# Designing a minibinder for a Fulvivirga response regulator

The target is a response regulator from Fulvivirga.

Target sequence: MKDTPLILLVEDDDIDAFIVHTMLLKFCGNCNIIRLKNGAEATDYFKNNTNQRPSIVLLDLIMPRMDGKEFLSEMQKDGELSKLPIVILSSSSSFCDMQECEDKGVLKYFVKPLTPDISKEIIHLASVA

Starting binder: MIIIEVDGFTFEFSDDSKGDKAERRKEADKAARKILVEQFGLSPSDKRYARSRRYLTDALFPD

Co-folded model of the target and the binder:
């Protein structure tokens, strides 16, 4: 073991966040998963934890109170945050959303529901980042 | 006995790993329903209940 992977889950729905967290732990029992409810919490996290770089950021685009695309754009403006690997897990299967995220350099775009296969891939991406 | 700690919540449910696959999934579904109603307050009549129940059951016993 080198470092325990750190996954930042940005998801405003408590139930969806719980389901994702539970599924990921089934395939990586020692992964460190920190859930952030919105962009403001994520901004505070990065301000307060400059020494703890996440392995990936797992982002839900479709959130009733937060625009995930706007959050993604804000991260792109910061020189250090723009380097973080971003993985999308969203209910949107829209080609436009996928293309927009691809243009912004996200590592992968997955469509909900979170399956075991997707979970294993997310954990793999976190372990190689 | 399976104990799950996620996002500050602690849940306990029985998983008879000696039972067949269908029985273990039935226990996961029972736990999922309990968690949704008791911890998250999601009414069984809510239009999102069936989806959340299915997804959480899969997370607790993915196969």
């Amino acid at each position: 073991m080198k470092d325990t992977p750190l996954i930042l889950l940005v998801e405003d729905d408590d139930i969806d966040a719980f389901i994702v967290h539970t599924m990921l732990l089934k395939f990586c029992g020692n992964c460190n998963i920190i859930r952030l409810k919105n962009g403001a919490e994520a901004t505070d996290y990065f301000k307060n934890n400059t020494n703890q770089r996440p392995s990936i950021v797992l982002l839900d685009l479709i959130m009733p109170r937060m625009d995930g695309k706007e959050f993604l754009s804000e991260m792109q403006k910061d020189g250090e945050l723009s380097k973080l690997p971003i993985v999308i897990l969203s209910s949107s299967s829209s080609f436009c959303d996928m293309q927009e995220c691809e243009d912004k350099g996200v590592l992968k775009y997955f469509v909900k529901p979170l399956t075991p296969d997707i979970s294993k891939e997310i954990i793999h991406l976190a372990s190689v980042a | 006995m399976i104990i799950i700690e996620v996002d500050g919540f602690t849940f306990e449910f029985s998983d008879d790993s000696k039972g067949d696959k269908a029985e273990r999934r039935k226990e996961a579904d029972k736990a999922a329903r309990k968690i949704l109603v008791e911890q998250f307050g999601l009414s069984p009549s809510d239009k999102r209940y069936a989806r959340s129940r299915r997804y959480l059951t899969d997370a607790l016993f993915p196969d």

All structures and binding effects described here are computed, not measured.

## Step 1: F40→M

In the binder's first helix, F40 rests against the target's D14, I15 and F18. What happens with methionine there?

The variant ranks far lower, and its placement on the target becomes uncertain. A flexible chain probably cannot stand in for the broad, rigid ring.

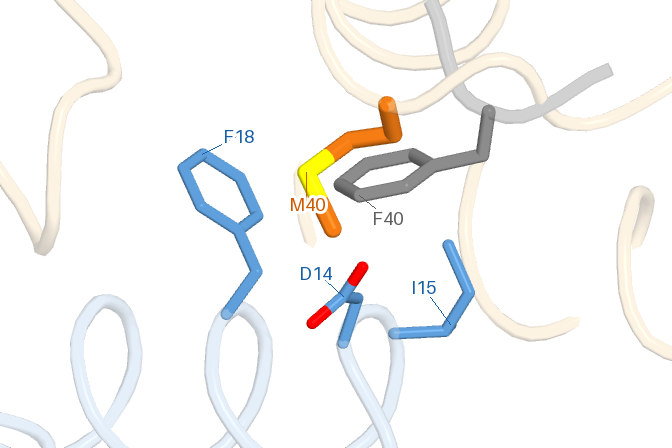
F40→M beside the target's D14, I15 and F18, with the old side chain gray, the new one orange and target residues blue. Each close-up shows one of several predicted models, with close polar atoms joined by dashes; only those that persist from model to model count as bonds in the text.

## Step 2: V6→N, F11→A and A59→L

The binder's V6 (first strand) touches the target's F18 and H21, its F11 (second strand) touches F18, and its A59 (second helix) touches T22 and M23. How do these replacements fare together?

A much weaker binder is expected, with no reliable docking position. Added polarity, a lost ring or crowding could each contribute.

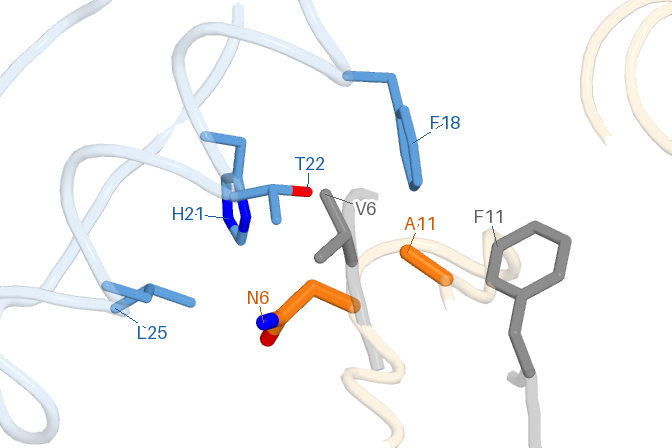
V6→N and F11→A with the target's F18, H21, T22 and L25.

## Step 3: A59→T

What if the binder's A59, lying against the target's T22 and M23, alone becomes threonine?

This design ranks lower. T59 keeps both contacts, and the binder's I4 and Y55 newly reach the target's T22 and L114, respectively, but its L60 loses a backbone hydrogen bond to the target's K26. The larger side chain may shift the helix.

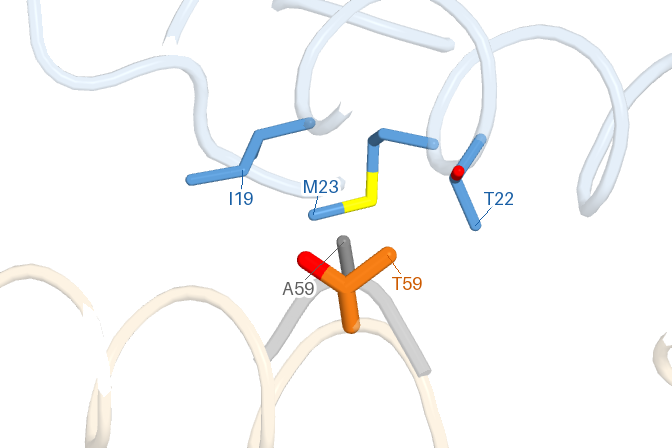
A59→T near the target's I19, T22 and M23.

## Step 4: L56→V

L56, in the binder's second helix, sits against the target's F18 and I19. What does valine do here?

It ranks far lower, and no dependable complex emerges. Valine is hydrophobic too, but is probably too short to fill the space and less suited to a helix.

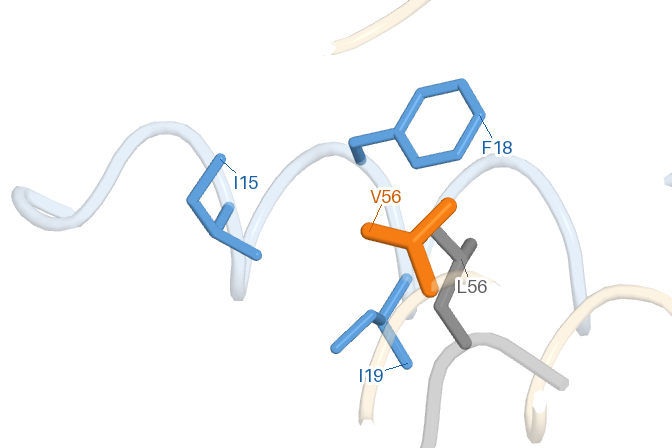
L56→V with the target's I15, F18 and I19.

## Step 5: L56→Q

How does glutamine compare with the binder's L56 against the target's F18 and I19?

The variant is expected to be a much weaker binder, and cannot be placed with confidence. This oily patch likely offers the amide no hydrogen-bonding partner.

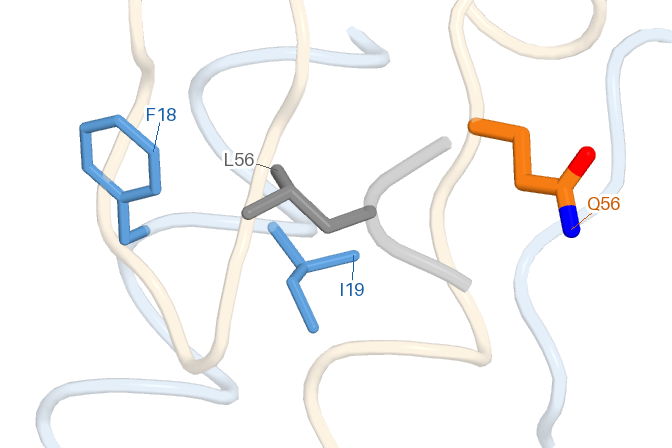
L56→Q laid onto the earlier design's pose, beside the target's F18 and I19.

## Step 6: F40→Y

The binder's F40 meets the target's D14, I15 and F18. What follows from adding a hydroxyl to its ring?

The design ranks far lower, with an unresolved binding position. The site may have neither room nor a partner for the polar tip.

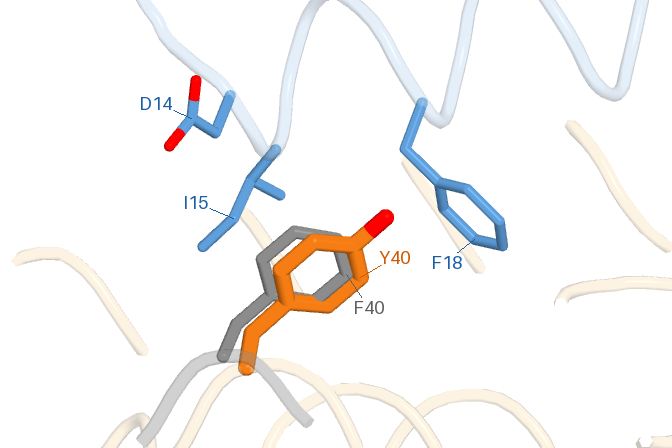
F40→Y next to the target's D14, I15 and F18.

## Step 7: L56→M

What happens when methionine takes the place of the binder's L56 against the target's F18 and I19?

The ranking is about level, so leucine stays. M56 holds both contacts, while hydrogen bonding to the target's K26 moves from the binder's L60 backbone to neighboring residues. Methionine plausibly supplies similar nonpolar bulk and reach.

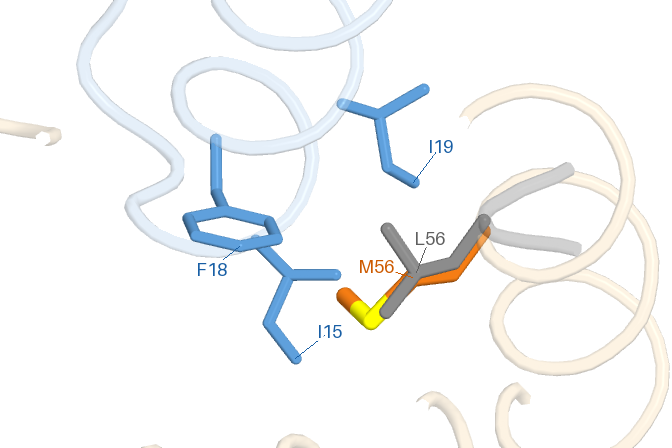
L56→M with the target's I15, F18 and I19.

## Step 8: F11→A

The binder's F11 leans on the target's F18. What is the effect of removing only this ring?

Predicted binding is essentially unchanged, and F11 is retained. A11 hardly reaches the target, but the binder's I4 now meets F18, perhaps compensating. This suggests that step 2's drop involves V6→N, A59→L or the combination.

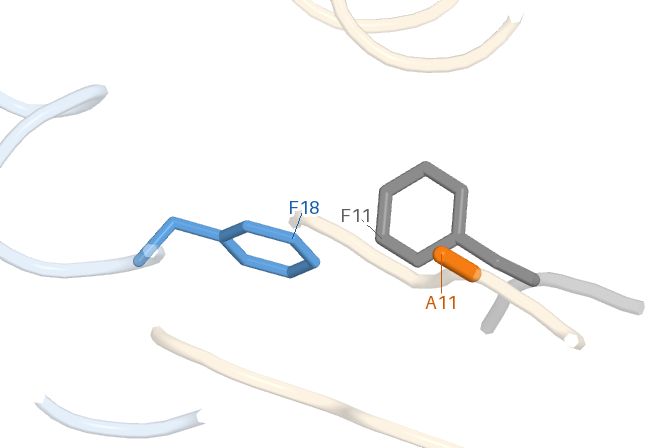
F11→A beside the target's F18.

## Step 9: S52→Y

S52, in the binder's second helix, only grazes the target's I15 and I19. How does tyrosine fare?

It ranks higher, and this design becomes the running best. Y52 lies against the target's D13 and I15 and forms a hydrogen bond with D13. Tyrosine seems suited to this boundary, offering a ring to the nonpolar surface and a hydroxyl to the acid.

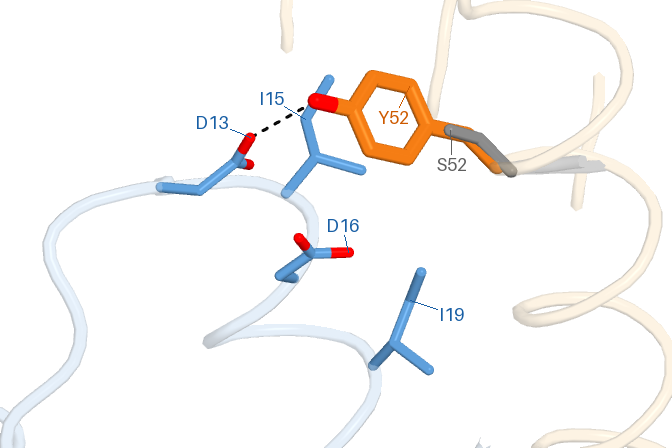
S52→Y among the target's D13, I15, D16 and I19.

## Step 10: L36→K

In the binder's first helix, L36 contacts the target's I15. What does lysine do in its place?

The result ranks far below the running best, with no trustworthy arrangement of the two proteins. Burying a charge against isoleucine is probably costly.

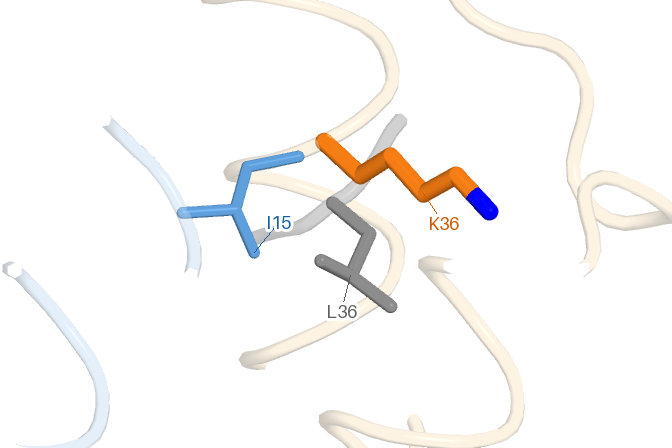
L36→K laid onto the earlier design's pose, near the target's I15.

## Step 11: D58→Y

In the running best, D58 of the binder's second helix makes a backbone hydrogen bond to the target's K26. What changes with tyrosine?

A stronger binder is expected, and the replacement is carried forward. Y58 instead nestles against the target's M23, T115 and P116. Its ring likely extends the interface over a largely nonpolar patch that aspartate leaves uncovered.

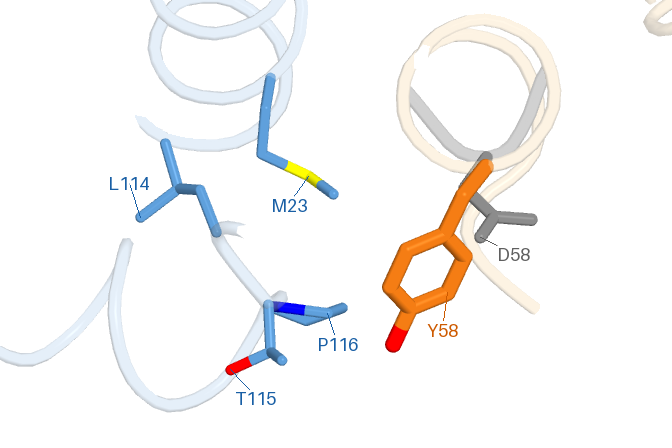
D58→Y with the target's M23, L114, T115 and P116.

## Step 12: V6→A

The binder's V6 touches the target's F18 and H21. How does the smaller alanine compare?

The two rank about equally, so valine remains. A6 preserves both contacts, and the binder's F9 also meets F18. Valine's full bulk appears unnecessary.

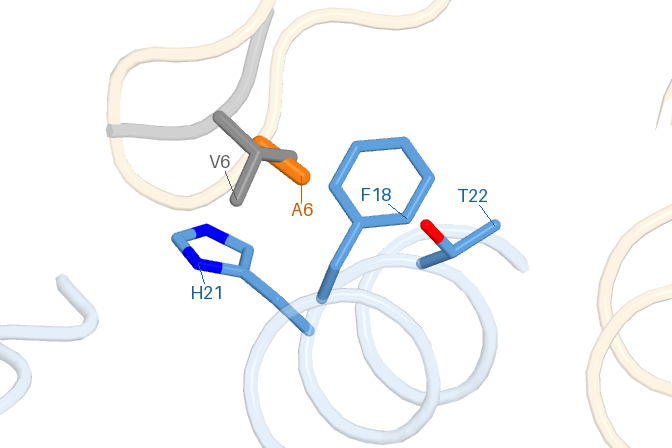
V6→A near the target's F18, H21 and T22.

## Step 13: L56→F

The binder's L56 still adjoins the target's F18 and I19. What comes of putting an aromatic ring there?

The variant ranks far lower. F56 keeps those contacts and adds the target's T22, while the binder's P62 leaves the target's M23. The contacts alone do not explain so large a drop, though a rigid ring may strain a space that fits leucine or methionine.

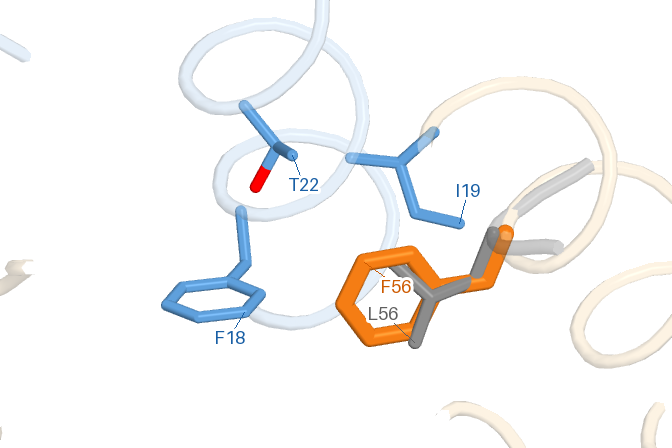
L56→F with the target's F18, I19 and T22.

## Step 14: I4→E, Y55→D and L60→I

The binder's I4 (first strand) just brushes the target's T22. In its second helix, Y55 touches the target's I19 and P113, and L60's backbone hydrogen-bonds to K26. What do the three replacements do together?

They rank higher, and all enter the running best. E4 forms a salt bridge with the target's K26, and I60 keeps the backbone bond. D55 still touches I19 but loses P113 and sits near the target's like-charged D16. The salt bridge may outweigh that repulsion, but no replacement can be credited individually.

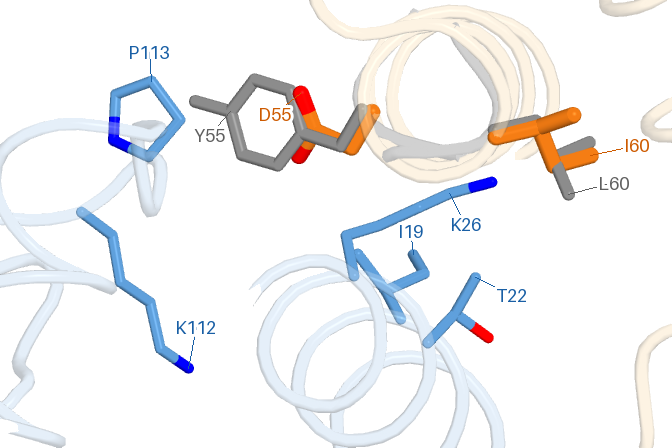
Y55→D and L60→I with the target's I19, T22, K26, K112 and P113.

## Step 15: F13→Y, F40→I and Y52→F

The binder's F13 (second strand) scarcely meets the target's K26. Its F40 covers the target's D14, I15 and F18, and its Y52 touches I15 and hydrogen-bonds to D13. How does this set fare?

It is expected to be a much weaker binder. Y13 gains a hydrogen bond to the target's K26, but I40 retains only I15, which the binder's L36 no longer touches. F52 spreads onto the target's D16 and I19 but cannot hydrogen-bond to D13. Losing F40 is a plausible cause given steps 1 and 6, though it is not isolated here.

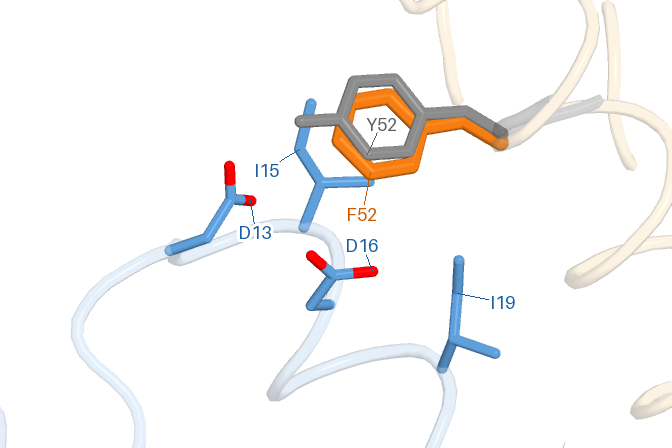
Y52→F beside the target's D13, I15, D16 and I19.

## Step 16: Y52→L

The binder's Y52 touches the target's D13 and I15 and hydrogen-bonds to D13. What if it alone becomes leucine?

The design ranks lower, so tyrosine stays. L52 reaches only I15, and a new salt bridge from the binder's R48 to the target's D13 apparently fails to make up the loss. Tyrosine's ring and hydroxyl may both matter.

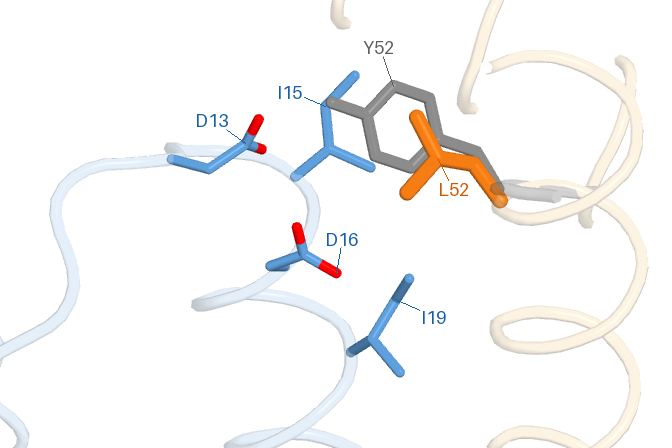
Y52→L beside the target's D13, I15, D16 and I19.

## Step 17: D16→R

The binder's own D16 lies in a loop with no lasting target contact. What does reversing its charge do?

The ranking barely moves, and the replacement is not kept. R16 makes no persistent contact either, which probably explains the indifference.

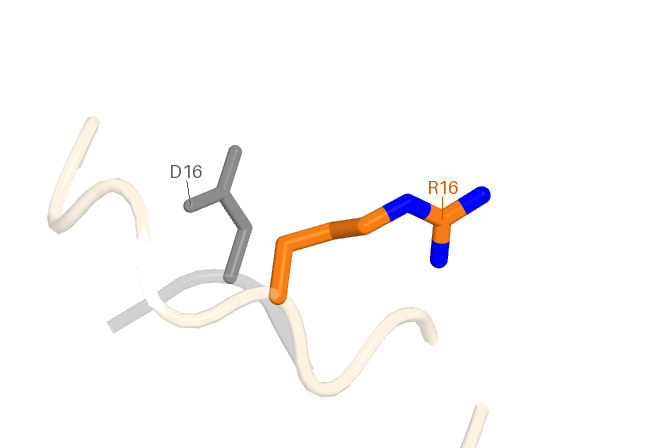
D16→R on the binder, with no target residue close enough to draw.

## The final design

The overall best comes from step 14 and carries I4→E, S52→Y, Y55→D, D58→Y and L60→I. It ranks far higher than the start, with a confidently predicted interface.

Final binder: MIIEEVDGFTFEFSDDSKGDKAERRKEADKAARKILVEQFGLSPSDKRYARYRRDLTYAIFPD

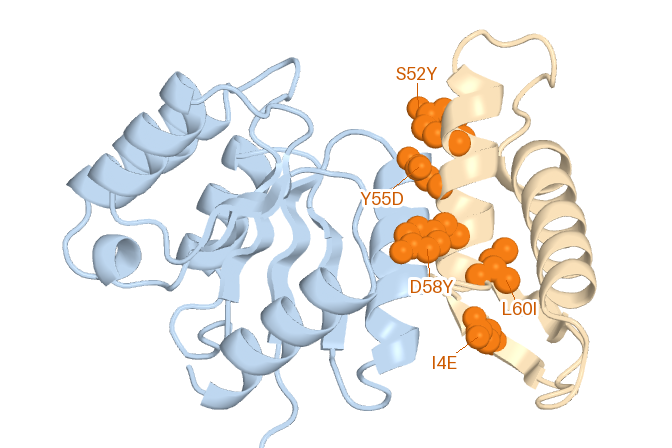
The final complex, with the target pale blue, the binder pale orange and side chains that differ from the start as orange spheres.

## What this target wants

The predictions favor close-fitting nonpolar side chains over the target's I15, F18 and I19. On the binder, that means phenylalanine at 40, leucine at 36, and leucine or methionine at 56. Alanine is favored at 59, against the target's T22 and M23, while positions 6 and 11 each tolerate alanine.

Around this core, they favor tyrosine at binder position 52, reaching the target's D13 and I15, and at 58, covering M23, T115 and P116. The binder's E4 and R51 pair with the target's K26 and D16, respectively, though neither is tested alone.

They disfavor charge at binder position 36, methionine or tyrosine at 40, and short, polar or aromatic side chains at 56. Extra contacts appear to help only when the fit of this core is preserved.